Designing a minibinder for YjbR

The binder's site on the YjbR protein spans helix, strand and loop. A helical patch of glycine, tryptophan and methionine lies alongside strands and loops rich in lysine and arginine.

Target sequence: MAVDAARVREMALALPEASEAPHVDRRAFRTPRKIFATLGPSGLDLNLMFDPDLRDFYCEQVPDAFAPVPGGWGRMGATRCDLTLVDAATLASALQAAHRLAAPKAKSKPKRRTASESES

Starting binder, 63 residues: GEERKKEKEKEYRKIGNKLSEDVYENGMGGDDLFFILDEFPDEQYKIFNEVFNKYSDEWMARQ

Structure prediction before any mutation:
Amino acid sequence: MAVDAARVREMALALPEASEAPHVDRRAFRTPRKIFATLGPSGLDLNLMFDPDLRDFYCEQVPDAFAPVPGGWGRMGATRCDLTLVDAATLASALQAAHRLAAPKAKSKPKRRTASESES
Amino acid sequence: GEERKKEKEKEYRKIGNKLSEDVYENGMGGDDLFFILDEFPDEQYKIFNEVFNKYSDEWMARQ
């Protein structure tokens, strides 16, 4: 079951600290750290900024909908999703995975630097 | 002026080529690259993306 561009946008922007910005002729979804996905100008493809392990996982699990981006970006893990062939649950999972790589690290709780003895 | 714009673009291309070399030849990881790119003005990022795509294509053709 296909996922349209409006639904992709809703899913991406529901993720913590996510925002939308233009990115050349694509529409980028990002955290303050980095872009985690870009939507193609026709609304039919989504590039996900995966690492190589996630790229391999989604391309193996759903080979009809996911393929590595060609070239250097794909070598780094970037993965293209065909929005006409992916279901909503799978796409939500992929967006969450890409977003996790882009989320701030060590966000478990605030700490004070001068009296820091909470680590074990 | 037009000369200053051309000199700025030339500098951005030089930086972009160096970063592309660091990725392909020196093993620069994605987190390090994205940390650097996040500080680029939009016009520098656009030029980087053009340079990186060309470098990637040329690198692959040489392999």

All structures and mutation effects here came from computer prediction, not from measurement. Every mutation was made in the binder, and each variant was compared with the best so far, called the working design. The first working design was the starting binder, which the model could not place reliably on YjbR.

1. Asp31→Val with Phe34→Val gave a predicted loss. Both positions lay in the binder's second helix, which gave up a negative charge and an aromatic ring. Neither design had a dependable placement, so contacts could not explain the result.

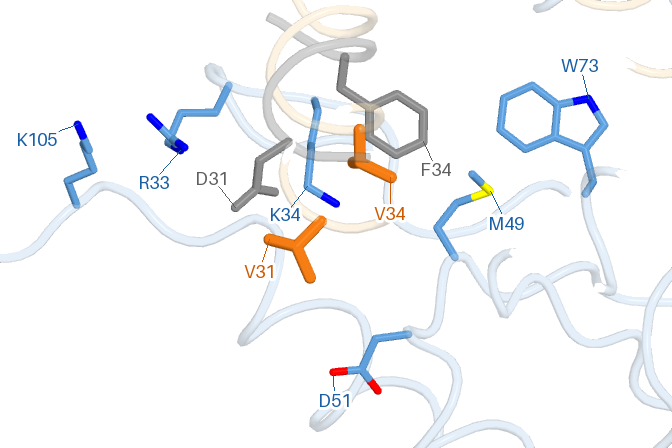
Asp31→Val and Phe34→Val, with old side chains gray, new ones orange, and target residues, including Arg33, Lys34 and Trp73, blue. These views use one predicted model apiece and draw its polar contacts as dashes; the description keeps to bonds found in a majority of the models.

2. Phe34→Asp with Asn53→Tyr made a poorer predicted binder. The second helix traded a ring for an acid, and the third gained a bulky aromatic. The binding geometry stayed uncertain, and the starting sequence was kept.

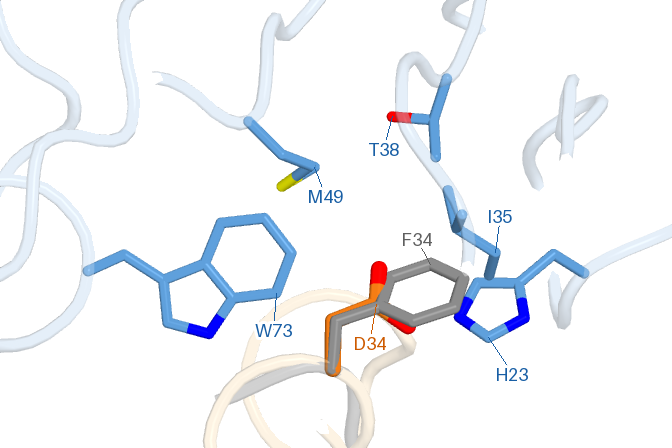
Phe34→Asp, with the old binder laid onto the new pose, and target His23, Ile35 and Met49.

3. Gly29→Ser, Phe34→Gln and Phe35→Glu brought a predicted gain and were carried forward in the working design. The binder now had a defined position. Its Gln34 rested against target Lys34 and its Glu35 grazed target Arg112, while Ser29, in a loop, made no consistent contact. Polar side chains may have suited this basic surface better than phenylalanines, though no single mutation could be credited.

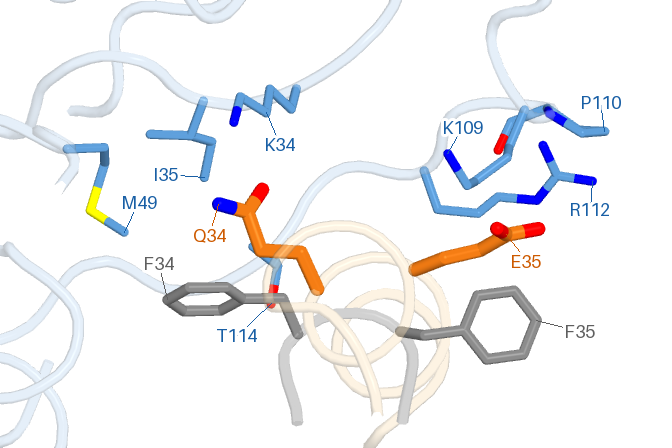
Phe34→Gln and Phe35→Glu, with target Lys34, Ile35, Met49 and Arg112.

4. Gln34→Asp with Lys46→Ile was predicted to be harmless but no better, and was not kept. Asp34 still lay against target Lys34 and added a salt bridge to it. In the third helix, Ile46 settled against target Val24, which the lysine had only brushed. Binder Asp31 also gained a salt bridge to target Lys105. The extra contacts did not translate into a better prediction.

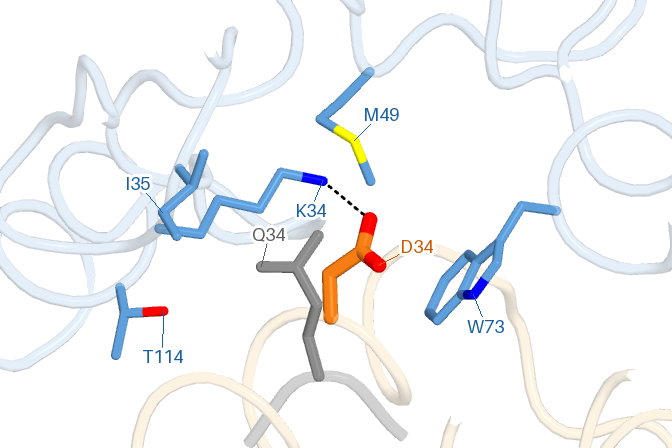
Gln34→Asp, with target Lys34, Ile35 and Met49.

5. Glu39→Lys with Phe52→Asp was computed to be strongly unfavorable. Glu39 had made no lasting contact, but Phe52, in the third helix, had covered target Gly72, Trp73 and Met76. The variant could not be placed reliably. A charge on that nonpolar patch was probably costly, and the basic target may also have repelled the new lysine.

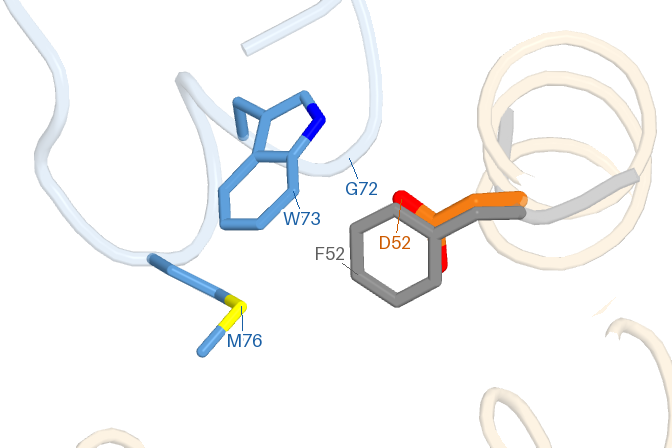
Phe52→Asp, overlaid on the earlier pose, with target Gly72, Trp73 and Met76.

6. Glu35→Asp and Leu37→Phe left the design less likely to bind, by the model. In the second helix, Glu35 had skimmed target Arg112 and Leu37 had leaned on target Trp73. Although the mutations preserved charge and hydrophobicity, the placement became uncertain, for reasons the contacts did not reveal.

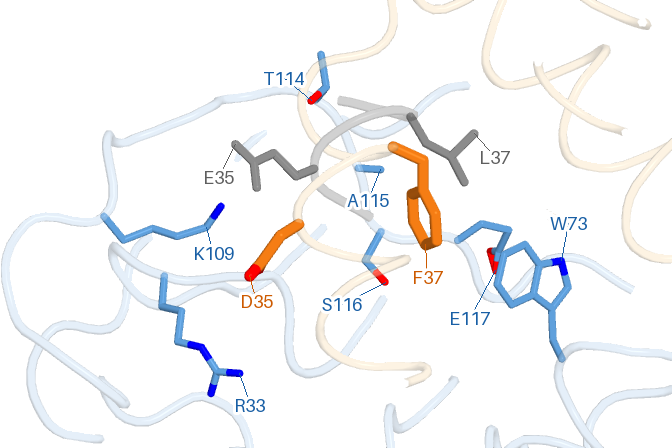
Glu35→Asp and Leu37→Phe, with target Arg33, Trp73 and Lys109.

7. Tyr24→Phe, Asn49→Asp and Ser56→Thr were together predicted to be harmful. Residue 24, in the first helix, kept a faint contact with target Arg75 but left Gly72, and residue 49 still hydrogen-bonded to target Trp73. Thr56 sat against target Gly71 and Gly72, giving up serine's hydrogen bond to Arg75. The binder shifted: its Gln34, Tyr45 and Lys46 met target Met49, Trp73 and Val24, respectively, while its Leu33 left Trp73. The lost interactions may have outweighed the new packing.

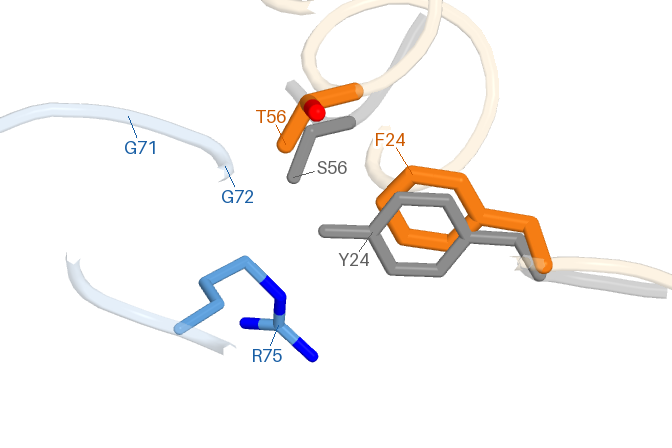
Ser56→Thr and Tyr24→Phe, with target Gly71, Gly72 and Arg75.

8. A large predicted loss followed Gln34→Ile, Asp38→Phe and Lys46→Ala.

Gln34 had lain against target Lys34, with Asp38 just reaching target Arg30 and Arg112, and Lys46 just reaching target Val24. No clear binding mode remained. Hydrophobic groups at 34 and 38 may have been poor neighbors for these charged target residues.

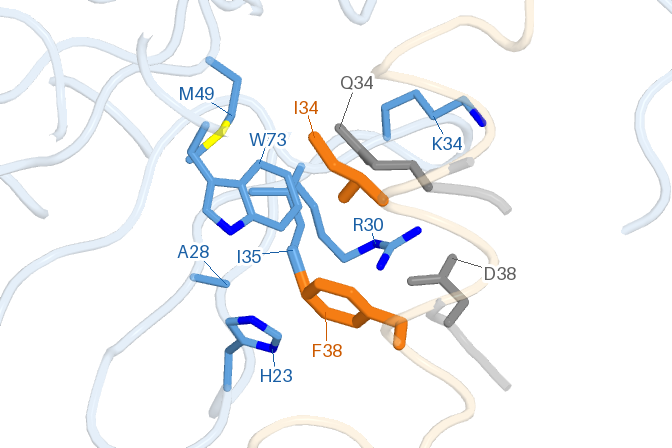
Asp38→Phe and Gln34→Ile, with target Arg30, Lys34 and Ile35.

9. Asp31→Pro with Phe52→His made a much poorer predicted binder, with no trustworthy placement. Asp31 had formed salt bridges with target Arg33 and Lys34, which proline cannot do. Histidine kept a ring at 52, but a smaller, more polar one that probably suited the target's Trp73 patch less well. Either mutation could have been responsible.

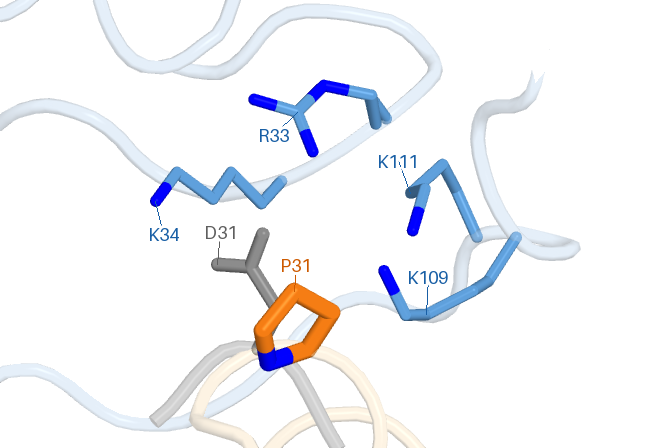
Asp31→Pro, overlaid on the earlier pose, with target Arg33 and Lys34.

10. Tyr45→Trp, Phe52→Asn and Ser56→Gln were computed to be highly unfavorable. All lay in the third helix, where Tyr45 had hydrogen-bonded to target Ser120 and Ser56 to target Arg75. The model no longer settled on a complex. Losing the Phe52 ring was again a plausible cause, though not an isolated one.

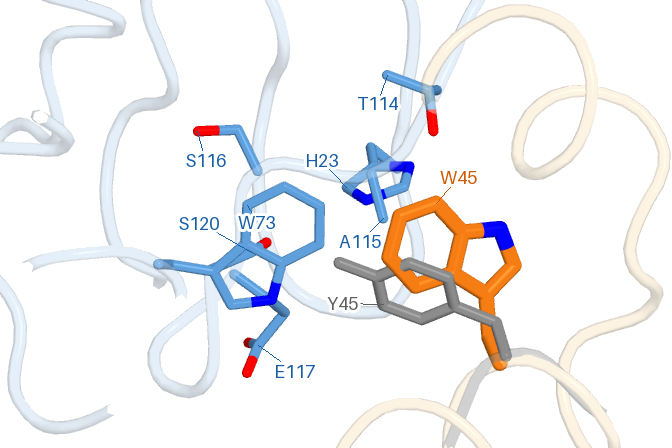
Tyr45→Trp, overlaid on the earlier pose, with target His23, Trp73 and Ser120.

11. With Asp32→Tyr and Asn49→Tyr, the design was far less likely to bind, by the model. Asp32 had lacked a regular partner, whereas Asn49 had hydrogen-bonded to target Trp73. The placement became unreliable, perhaps because tyrosine was too large for the space the asparagine had filled.

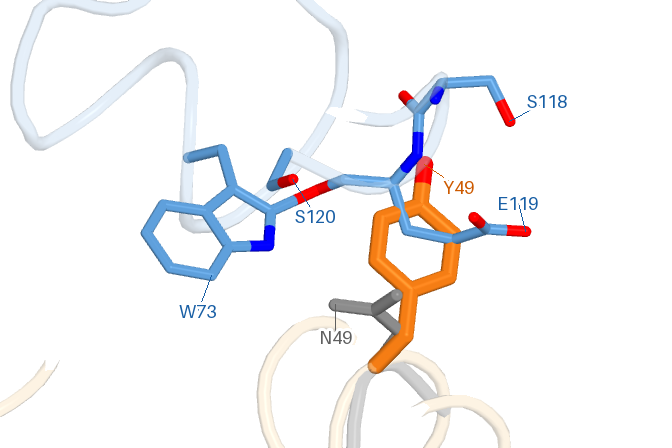
Asn49→Tyr, overlaid on the earlier pose, with target Trp73 and Ser120.

12. Leu33→Ile with Phe52→Ile was predicted to be very harmful. Both original residues had nestled against target Trp73 and Met76, and the variant had no well-defined position. Since both replacements were hydrophobic, shape probably mattered: isoleucine branches close to the backbone and offers no flat ring.

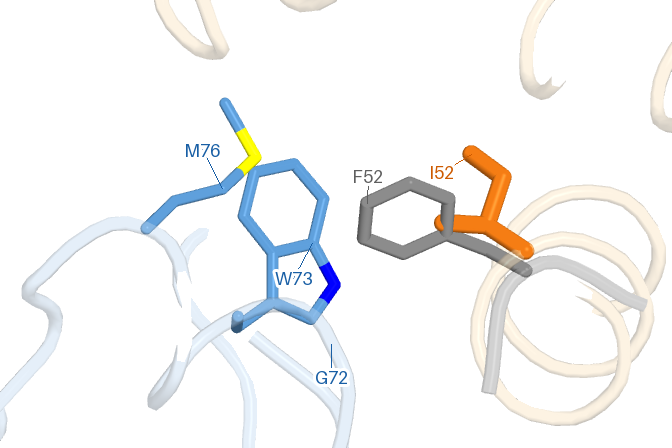
Phe52→Ile, overlaid on the earlier pose, with target Gly72, Trp73 and Met76.

13. Gln44→Glu, Asn49→Tyr and Asp57→Glu produced a steep predicted loss. In the third helix, Gln44 had made no persistent contact, Asn49 had bonded to target Trp73, and Asp57 had formed a salt bridge with target Arg75. The binding mode became uncertain. Tyr49, shared with design 11, was the likeliest cause, although the longer acid at 57 may have contributed.

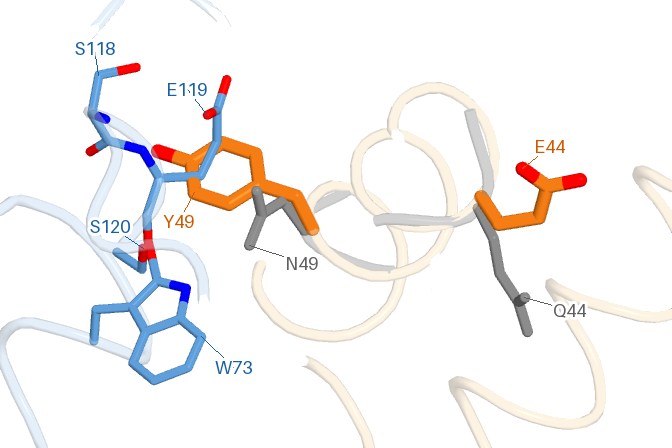
Asn49→Tyr and Gln44→Glu, overlaid on the earlier pose, with target Trp73 and Glu119.

14. Asp32→Pro with Leu37→Glu gave a far poorer predicted binder, which the model could not position with confidence. Glutamate put a charge where leucine had met the ring of target Trp73, probably a poor match. Residue 32 had not engaged the target consistently, but proline may have disturbed the second helix.

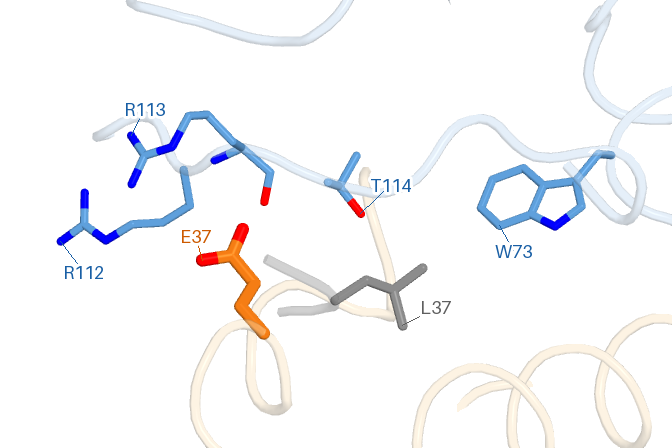
Leu37→Glu, overlaid on the earlier pose, with target Trp73 and Arg112.

15. Gly30→Val, Tyr45→Lys and Ser56→Gln were computed to be markedly unfavorable. Gly30 had lightly touched target Met76, while Tyr45 and Ser56 had hydrogen-bonded to target Ser120 and Arg75, respectively. No reliable complex emerged, so crowding at 30, a new charge at 45 and extra length at 56 all remained possible causes.

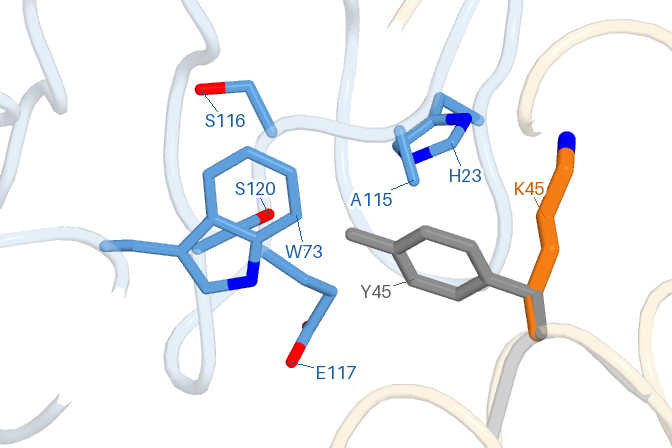
Tyr45→Lys, overlaid on the earlier pose, with target His23, Trp73 and Ser120.

16. Leu37→Tyr with Tyr45→Phe gave a large predicted gain and became the working design. Tyr37 lay against target Trp73, as leucine had. Phe45, lacking the hydroxyl, gave up the hydrogen bond to target Ser120 and rested on target His23. As the binder shifted, its Leu33 left target Trp73, its Gln34 hydrogen-bonded to target Lys34, and its Glu35 and Asp38 pressed against target Arg33 and Lys34, respectively. The pair may have seated the second helix better along the basic surface, but their separate effects were unknown.

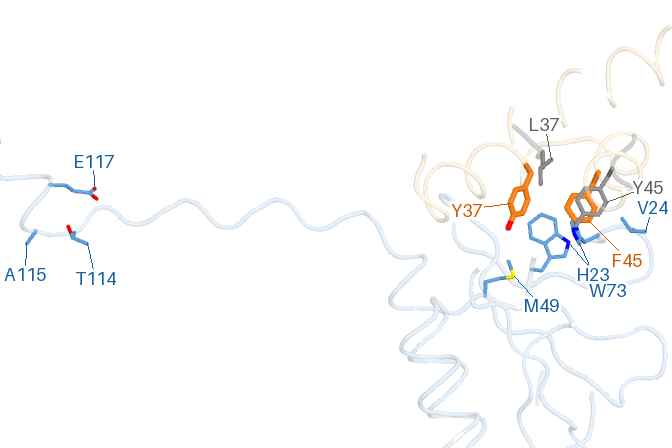
Tyr45→Phe and Leu37→Tyr, with target His23, Val24, Met49 and Trp73.

Design 16 was the best overall and a far better predicted binder than the start. It carried Gly29→Ser, Phe34→Gln, Phe35→Glu, Leu37→Tyr and Tyr45→Phe.

Final sequence: GEERKKEKEKEYRKIGNKLSEDVYENGMSGDDLQEIYDEFPDEQFKIFNEVFNKYSDEWMARQ

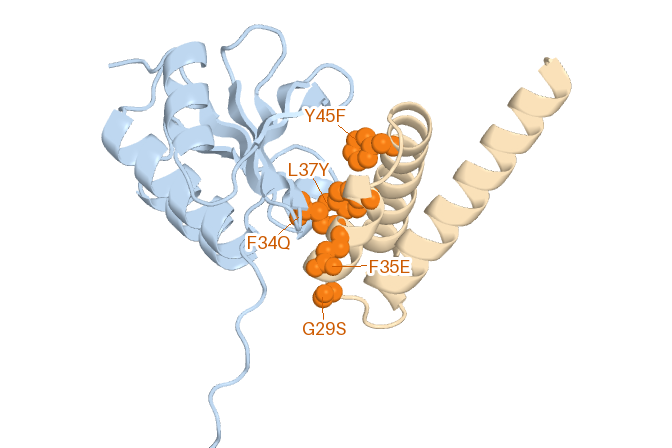
The final complex, with the target pale blue, the binder pale orange, and side chains that differ from the start as orange spheres.

The predictions favored aromatic cover for target Trp73, supplied by binder Tyr37, Phe48 and Phe52, beside a small hydrogen-bonding side chain at 49. Nearby, binder Asn53 bonded to the backbone of target Gly72, while binder Ser56, Asp57 and Met60 met target Arg75 through hydrogen bonding, charge pairing and packing.

Facing target Arg30, Arg33, Lys34 and Lys105, the favored binder was acidic and polar, with Asp31, Asp32, Gln34, Glu35, Asp38 and Glu39. Binder Phe45 offered a ring to target His23, and binder Asp42 and Lys46 lay against target Val24.

Because mutations always came in groups, the warnings were tentative. The predictions disfavored designs that replaced Phe52, enlarged the side chains at 49 or 56, put a charge at 37 or 45, or introduced proline or hydrophobic residues at the polar positions of the second helix.